Shaping a minibinder against a DUF5675 domain-containing protein

This site on a DUF5675 domain-containing protein mixes aromatic and aliphatic side chains with polar groups and accessible backbone. A binder has to cover the greasy patches while leaving the polar atoms with hydrogen-bond partners. All structures here are computed, and each effect on binding is a model's judgment of the interface, not a measurement.

Target sequence: MELNLTRVYKCGGTNGTLTLNGHFICFTIELPWQENQRNISCIPEGKYQLRSRYSPNFNNHLEILDVYGRTLILIHPANNAIEELRGCIAPVMQLTGIGTGIYSRLALKKLLSIFHQLKENNDKLFLNINSNRYEYLRKIQQTHT

Starting binder: QEDEDDEDLTEEEEERLMARQWENFLEFVKNGGADGSGYRSFKRFQKEFREFLRERRRRRRFRRSRRFRRFRRFRR

A model of the two together, with the target as the first chain:
């Protein structure tokens, strides 16, 4: 069972959509892609296992496991990626700009509810992070190759 | 169950929020970040979110009425 995060990379931030089996869950915000550099980059595309996590600061949330070159990558509430994230992902109900959004706690609550329902019937739950920039890049290269 | 923000939305503010959400979704479809075939699922998301906002407004209005004039200071 896997959630799908489809990204659109921008200068200064990365916005995304989170779905399950084609069902729309929420938007996401992340740092821009900066070569997976700690504290300033979103994490690499790929498939990651998710785990429930608790901390006093974020309450119930999710951890993204086994991210190459990174530690403690979470899905937790935030409204501004540059100000509040160091590689983590924040779900939001509404985008307000590049790497910014609102109603992040509500989006996380919805995501946690879905995650726990799925966990009752599955051993492991995954997040697949991808992008569909190929169509855009291919269109540009039609004038070249 | 904390709100991320602020006062309840008016009906007009809700409609603007939903319109902006729709435009955000369409932008993702254009840029390959979402599949246009998923529009029905997105509309369901909007309906559920609108219902949540309206339910929260109803609960806050009821709670304010029952408490009748308890004065709370906002934390900012």
């Amino acid at each position: 069972m896997e959630l799908n995060l489809t990204r659109v990379y921008k200068c200064g931030g990365t916005n995304g959509t989170l779905t399950l089996n084609g069902h729309f869950i929420c938007f996401t915000i992340e740092l821009p892609w900066q070569e997976n550099q700690r504290n300033i980059s979103c994490i690499p595309e790929g498939k990651y296992q998710l785990r429930s996590r608790y901390s006093p600061n974020f309450n119930n949330h999710l951890e993204i496991l086994d991210v190459y070159g990174r530690t403690l990558i979470l899905i937790h509430p935030a409204n501004n990626a540059i100000e509040e994230l160091r590689g983590c992902i924040a779900p939001v109900m509404q985008l307000t700009g590049i790497g910014t959004g609102i109603y992040s706690r509500l989006a996380l609550k919805k995501l946690l509810s879905i995650f726990h329902q799925l966990k009752e019937n599955n051993d492991k739950l995954f997040l697949n992070i991808n992008s569909n920039r190929y169509e855009y890049l291919r269109k540009i290269q039609q004038t070249h190759t | 169950q904390e709100d991320e923000d602020d006062e309840d939305l008016t009906e007009e503010e809700e409609e603007r929020l939903m319109a902006r959400q729709w435009e955000n979704f369409l932008e993702f479809v254009k840029n390959g970040g979402a599949d246009g075939s998923g529009y029905r699922s997105f509309k369901r998301f909007q309906k559920e979110f609108r219902e949540f906002l309206r339910e929260r407004r109803r609960r806050r209005r009821f709670r304010r009425s029952r408490r009748f004039r308890r004065f709370r200071r906002f934390r900012r």

The 76-residue binder has two helices. The first hydrogen-bonds to target M93, Q94 and L95 and rests F28 on the target's strands. The second lays phenylalanines along a patch running from target F24 to L106. Each variant is compared with the parent sequence, the best design so far, and all substitutions are in the binder.

In the presence of E4→Q, E27→G and F52→I, predicted binding appears essentially unaffected. Q4 keeps touching target Y103 and adds N79, I52 still meets target L106, and G27 gives up a salt bridge to target K10. That bridge seems dispensable, unless the other changes compensate. The parent sequence stays.

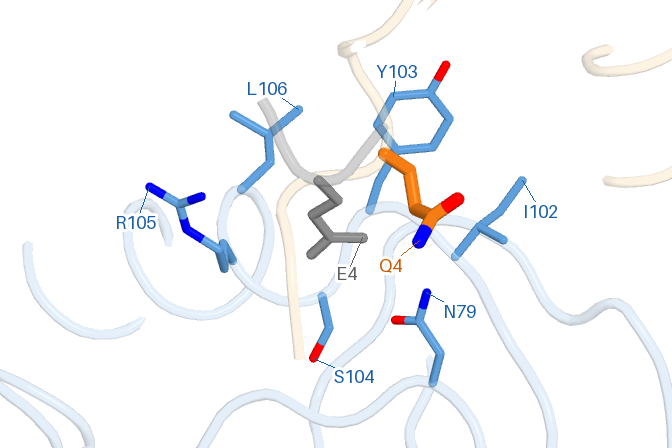
E4→Q near target N79 and Y103, with the old side chain gray, the new one orange and target residues blue. Dashes in these pictures mark polar contacts in a single prediction; the text goes by what most predictions agree on, which may be fewer bonds.

For the variant with E4→S, F28→R and F45→I, the computed strength of binding shrinks sharply, and no reliable pose emerges. In the parent sequence, F28 covers target V8, F27 and L95, a poor setting for arginine's charge, though the other substitutions may also contribute. None is kept.

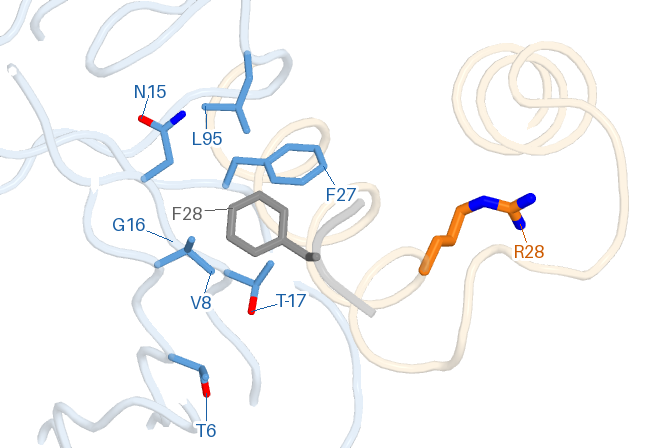
F28→R, laid onto the parent pose, among target V8, F27 and L95.

Together, Q1→E, D3→R, F28→Y and R44→F compromise predicted affinity and are dropped. Y28 lies against target T17 and T19, leaving V8, F27 and L95, perhaps because its hydroxyl is hard to bury there. E1 and R3 only graze the target, and F44 makes no lasting contact.

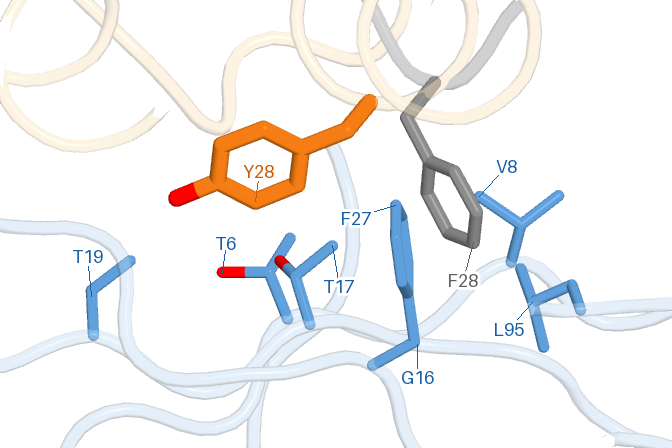
F28→Y with target V8, T17, T19 and F27.

On this prediction, E4→I, T10→S and G33→A would make binding stronger. I4 trades target Y103 for I102, an aliphatic match, while neighboring D5 now lies against target Y103 and hydrogen-bonds to its backbone. A33 brings a methyl group to target T6, and S10 stays clear of the interface. These gains plausibly outweigh the loss of binder E27's salt bridge. This variant becomes the parent sequence.

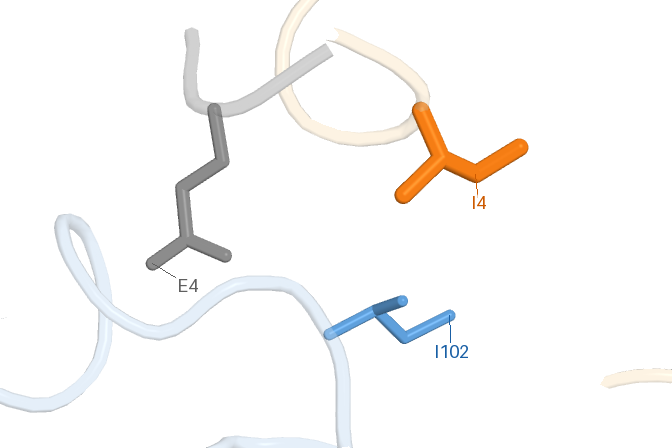
E4→I beside target I102, with the old binder laid onto the new pose.

With N24→D, N31→M and R44→P, modelled binding probably deteriorates severely, and the binder's placement is uncertain. N24 had hydrogen-bonded to target Q94 and the L95 backbone, and aspartate lacks its side-chain donor. Proline could also disrupt the second helix. The variant is discarded.

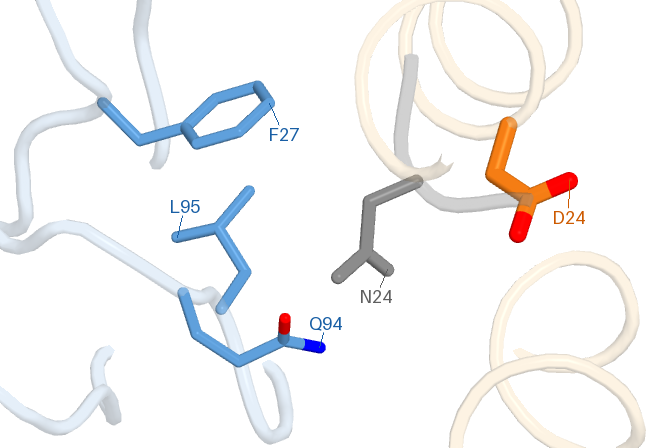
N24→D beside target F27, Q94 and L95.

In the presence of D5→Q, E7→N and L9→N, predicted binding appears greatly diminished, with no dependable pose. E7 and L9 only brushed target Y103, so suspicion falls on D5, whose hydrogen bond to that residue's backbone may need a short, charged side chain. The parent sequence stands.

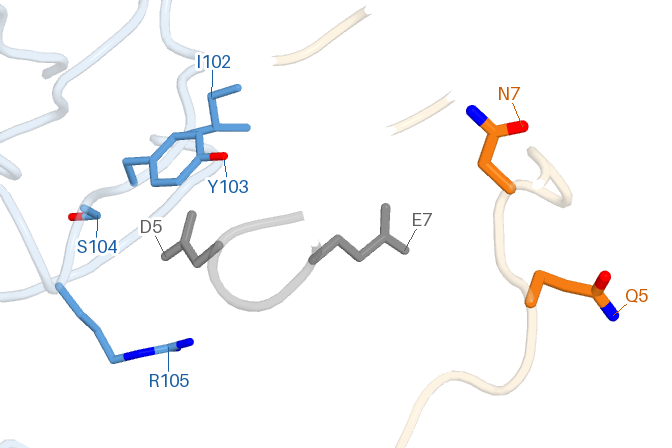
D5→Q and E7→N, laid onto the parent pose, near target Y103.

For the variant with I4→F, L17→R, F25→Y and S41→M, expected binding strength shrinks steeply. No trustworthy pose is available to explain why. One possibility is that methionine crowds the spot where small S41 hydrogen-bonded to the backbone of target F24, but all four positions touched the target. None of the changes carries forward.

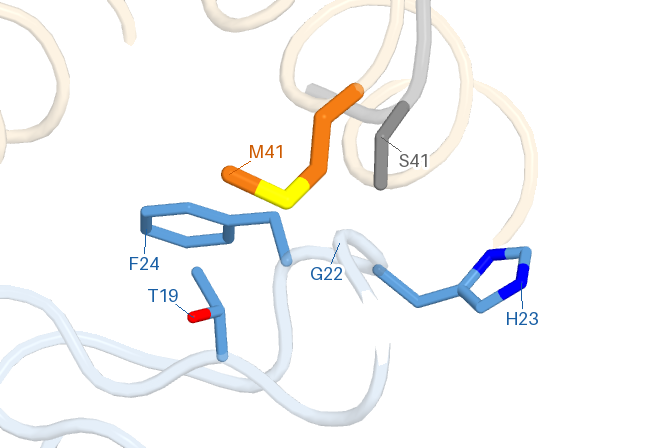
S41→M, laid onto the parent pose, near target H23 and F24.

Combining Q1→G, L17→G, Q21→F and N31→I badly compromises computed affinity and leaves the pose unresolved. Phenylalanine cannot reproduce Q21's hydrogen bond to the backbone of target M93. Glycine removes the L17 side chain from target Q94 and may loosen the first helix. The set is dropped.

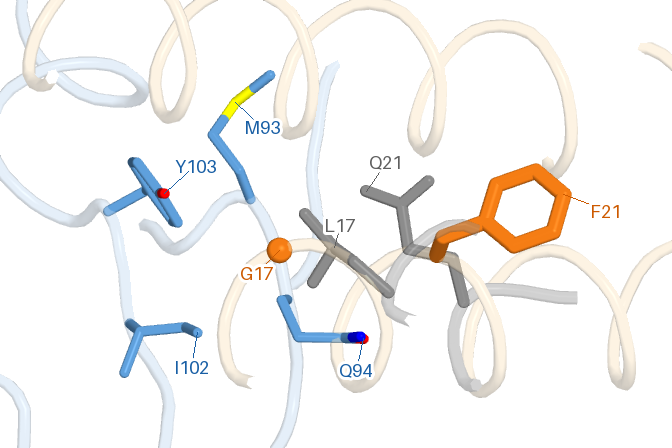
Q21→F and L17→G, laid onto the parent pose, near target M93 and Q94.

On this prediction, Q1→H, R20→L, A33→K and F45→L would make binding much weaker. The model cannot place this binder with confidence. Leucine may underfill the space F45 occupied against target F24, I25 and M93, and lysine may be too long beside target T6. The parent sequence is retained.

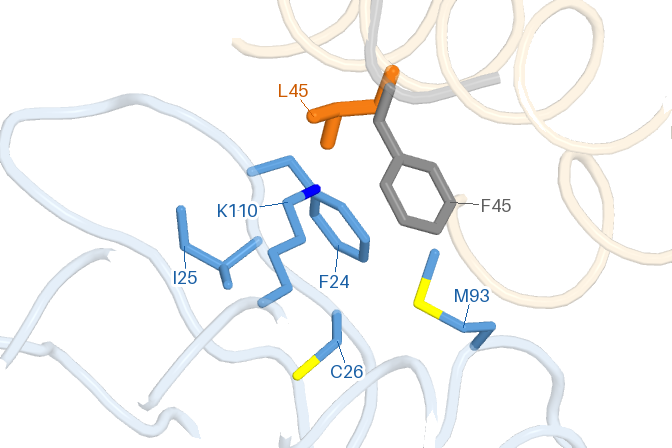
F45→L, laid onto the parent pose, among target F24, I25 and M93.

For the variant with L17→I, F45→Y and F52→E, modelled binding probably deteriorates. Y45 keeps the old ring's partners and adds a hydrogen bond to the backbone of target M93, while binder R20 and E27 gain polar contacts with target T96 and K10. However, I17 loses a backbone hydrogen bond to target Q94, and E52 sets a charge against hydrophobic target L106. The added bonds apparently fail to cover the costs, and nothing is kept.

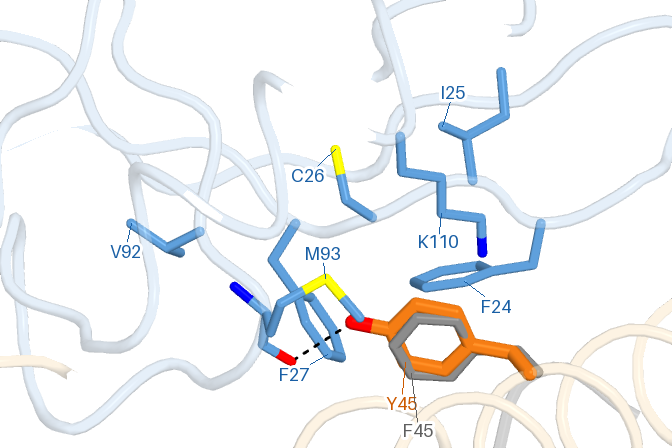
F45→Y among target F24, I25, C26 and M93.

In the presence of E7→W, F28→T and G32→N, computed binding appears heavily diminished, without a settled pose. Threonine is probably too small to span target V8, F27 and L95 as the ring did, though the two loop substitutions may share the blame. The variant is set aside.

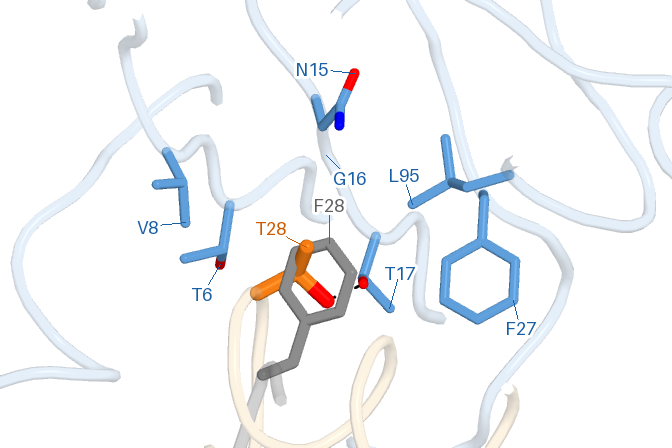
F28→T with target V8, F27 and L95.

For the variant with D5→N, E27→D, N31→R and F49→Y, the predicted strength of binding shrinks greatly, and its pose is unreliable. Modest chemical changes may matter here: N5 removes a charge beside the backbone of target Y103, and Y49 adds a hydroxyl to a ring that lay against target M93, Y103 and L106. The parent sequence remains.

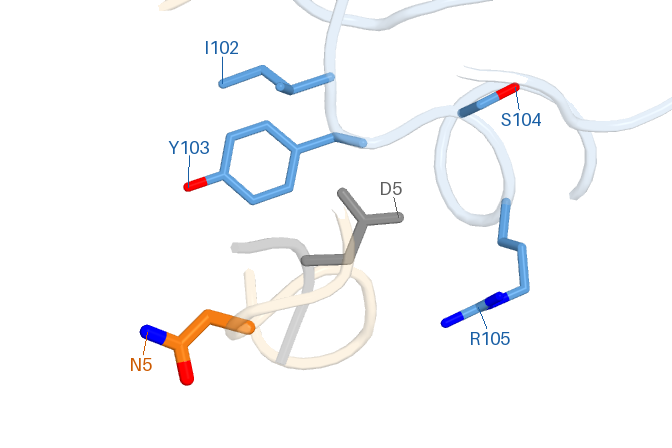
D5→N near target I102, Y103 and R105.

The substitutions Q1→T, Q21→L and A33→T strongly compromise predicted affinity and are rejected. L21 still touches target Q94 but loses the hydrogen bond to the M93 backbone, and binder N31 loses its bond to target N132. These losses plausibly dominate, although T33 stays against target T6 and T1 gains a backbone hydrogen bond to target E84.

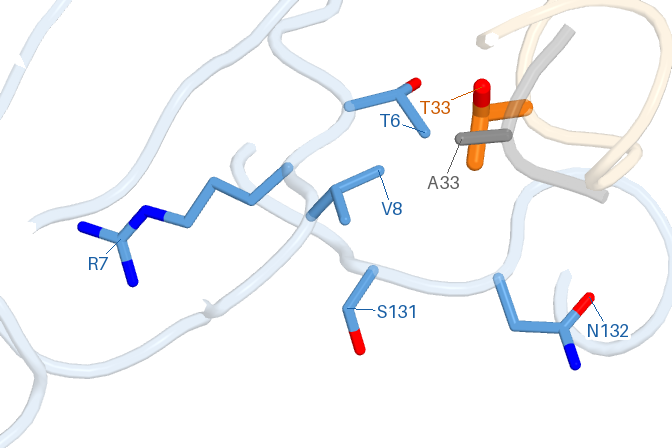
A33→T near target T6 and N132.

On this prediction, E23→Q, F28→M, Y39→E and S41→D would make binding drastically weaker, with no credible pose. E23 and Y39 had no lasting target contact, which points toward the other positions. Flexible methionine may cover the strands less well than F28, and aspartate cannot donate a hydrogen bond to the target backbone as serine can. None is kept.

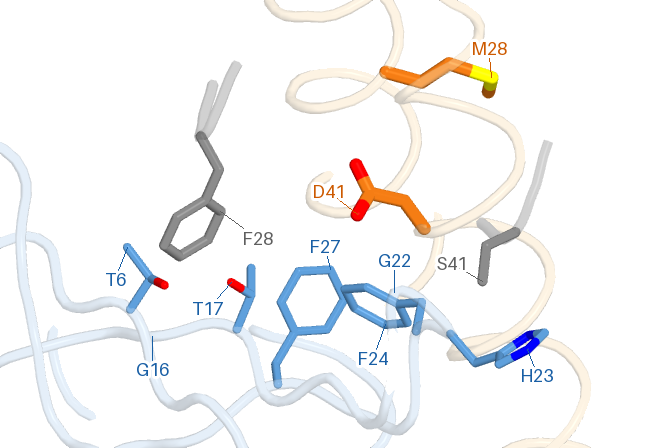
F28→M and S41→D, laid onto the parent pose, near target T17, F24 and F27.

For the variant with E27→T, G36→P, F74→Y and R75→F, modelled binding probably improves. Of the new residues, only P36 holds contact with the target, at L137 and Q141. Nearby, binder D35 settles against target Y134, and binder G32 pairs with it backbone to backbone. Meanwhile N31 loses its bond to target N132, and S41 stops leaning on target H23. Proline may stiffen the loop in a useful shape, though its effect is not isolated. All four substitutions enter the parent sequence.

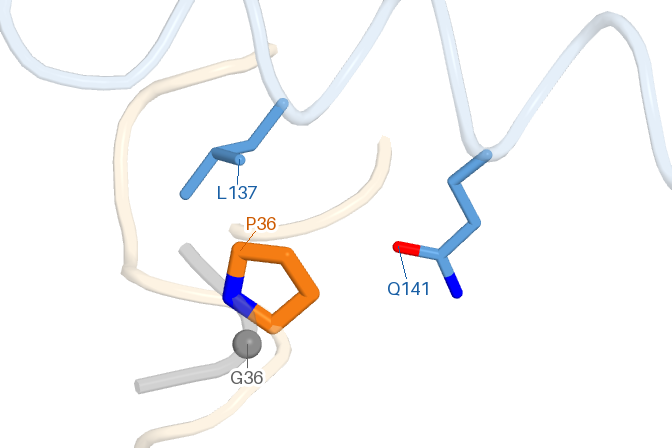
G36→P beside target L137 and Q141, with the old binder laid onto the new pose.

In the presence of I4→Y, S41→E, F49→A and F52→W, predicted binding appears sharply diminished, and the binder shifts. Y4 leaves target I102 for P77, A78, E84 and R105, and W52 reaches target M93 and K110. Yet E41 forfeits hydrogen bonds to the backbone of target G22 and F24, and A49 only skims target M93. The new contacts seem unable to replace those anchors, so the parent sequence stays.

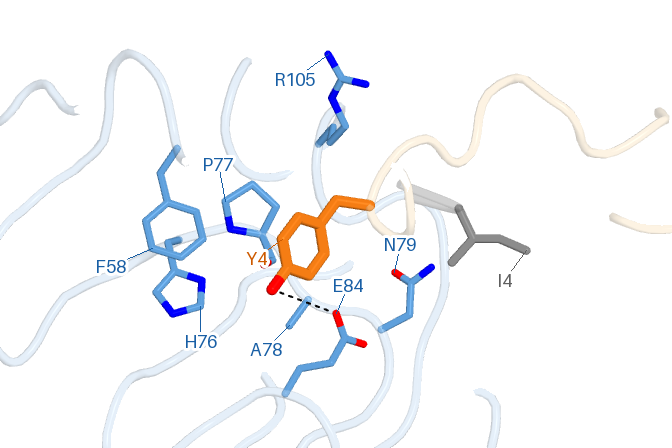
I4→Y near target P77, E84 and R105, with the old binder laid onto the new pose.

The best design carries E4→I, T10→S, E27→T, G33→A, G36→P, F74→Y and R75→F. Its interface is confidently modelled, and it is predicted to bind better than the starting binder.

Final sequence: QEDIDDEDLSEEEEERLMARQWENFLTFVKNGAADPSGYRSFKRFQKEFREFLRERRRRRRFRRSRRFRRFRRYFR

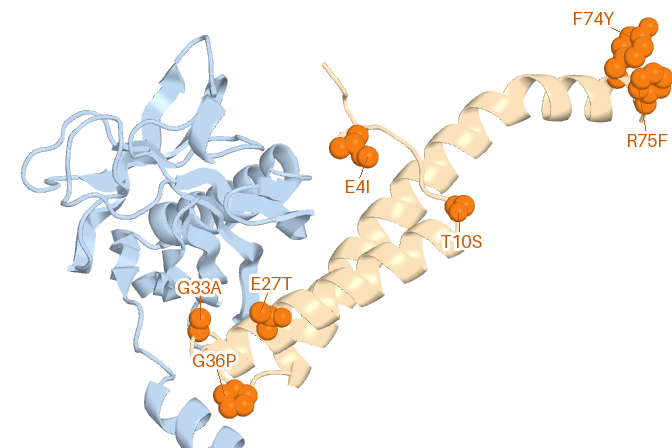
The final complex, with the target pale blue, the binder pale orange and side chains that differ from the start as orange spheres.

The predictions favor a binder with an uncharged aromatic core: F28 over target V8, F27 and L95, and binder F42, F45 and F49 along the patch from target F24 to L106. They favor amides at binder positions 21 and 24 and a small serine at 41, all bonding to target backbone, with L17 against target Q94. At the edges, they favor I4 and D5 beside target I102 and Y103, a compact A33 on target T6, and P36 against target L137 and Q141. Binder position 27 seems tolerant, and position 52 may accept isoleucine. Because substitutions come in groups, these preferences are inferences, but the predictions argue against shrinking the core rings, giving them charges or hydroxyls, or trading hydrogen bonds to the target backbone for bulk.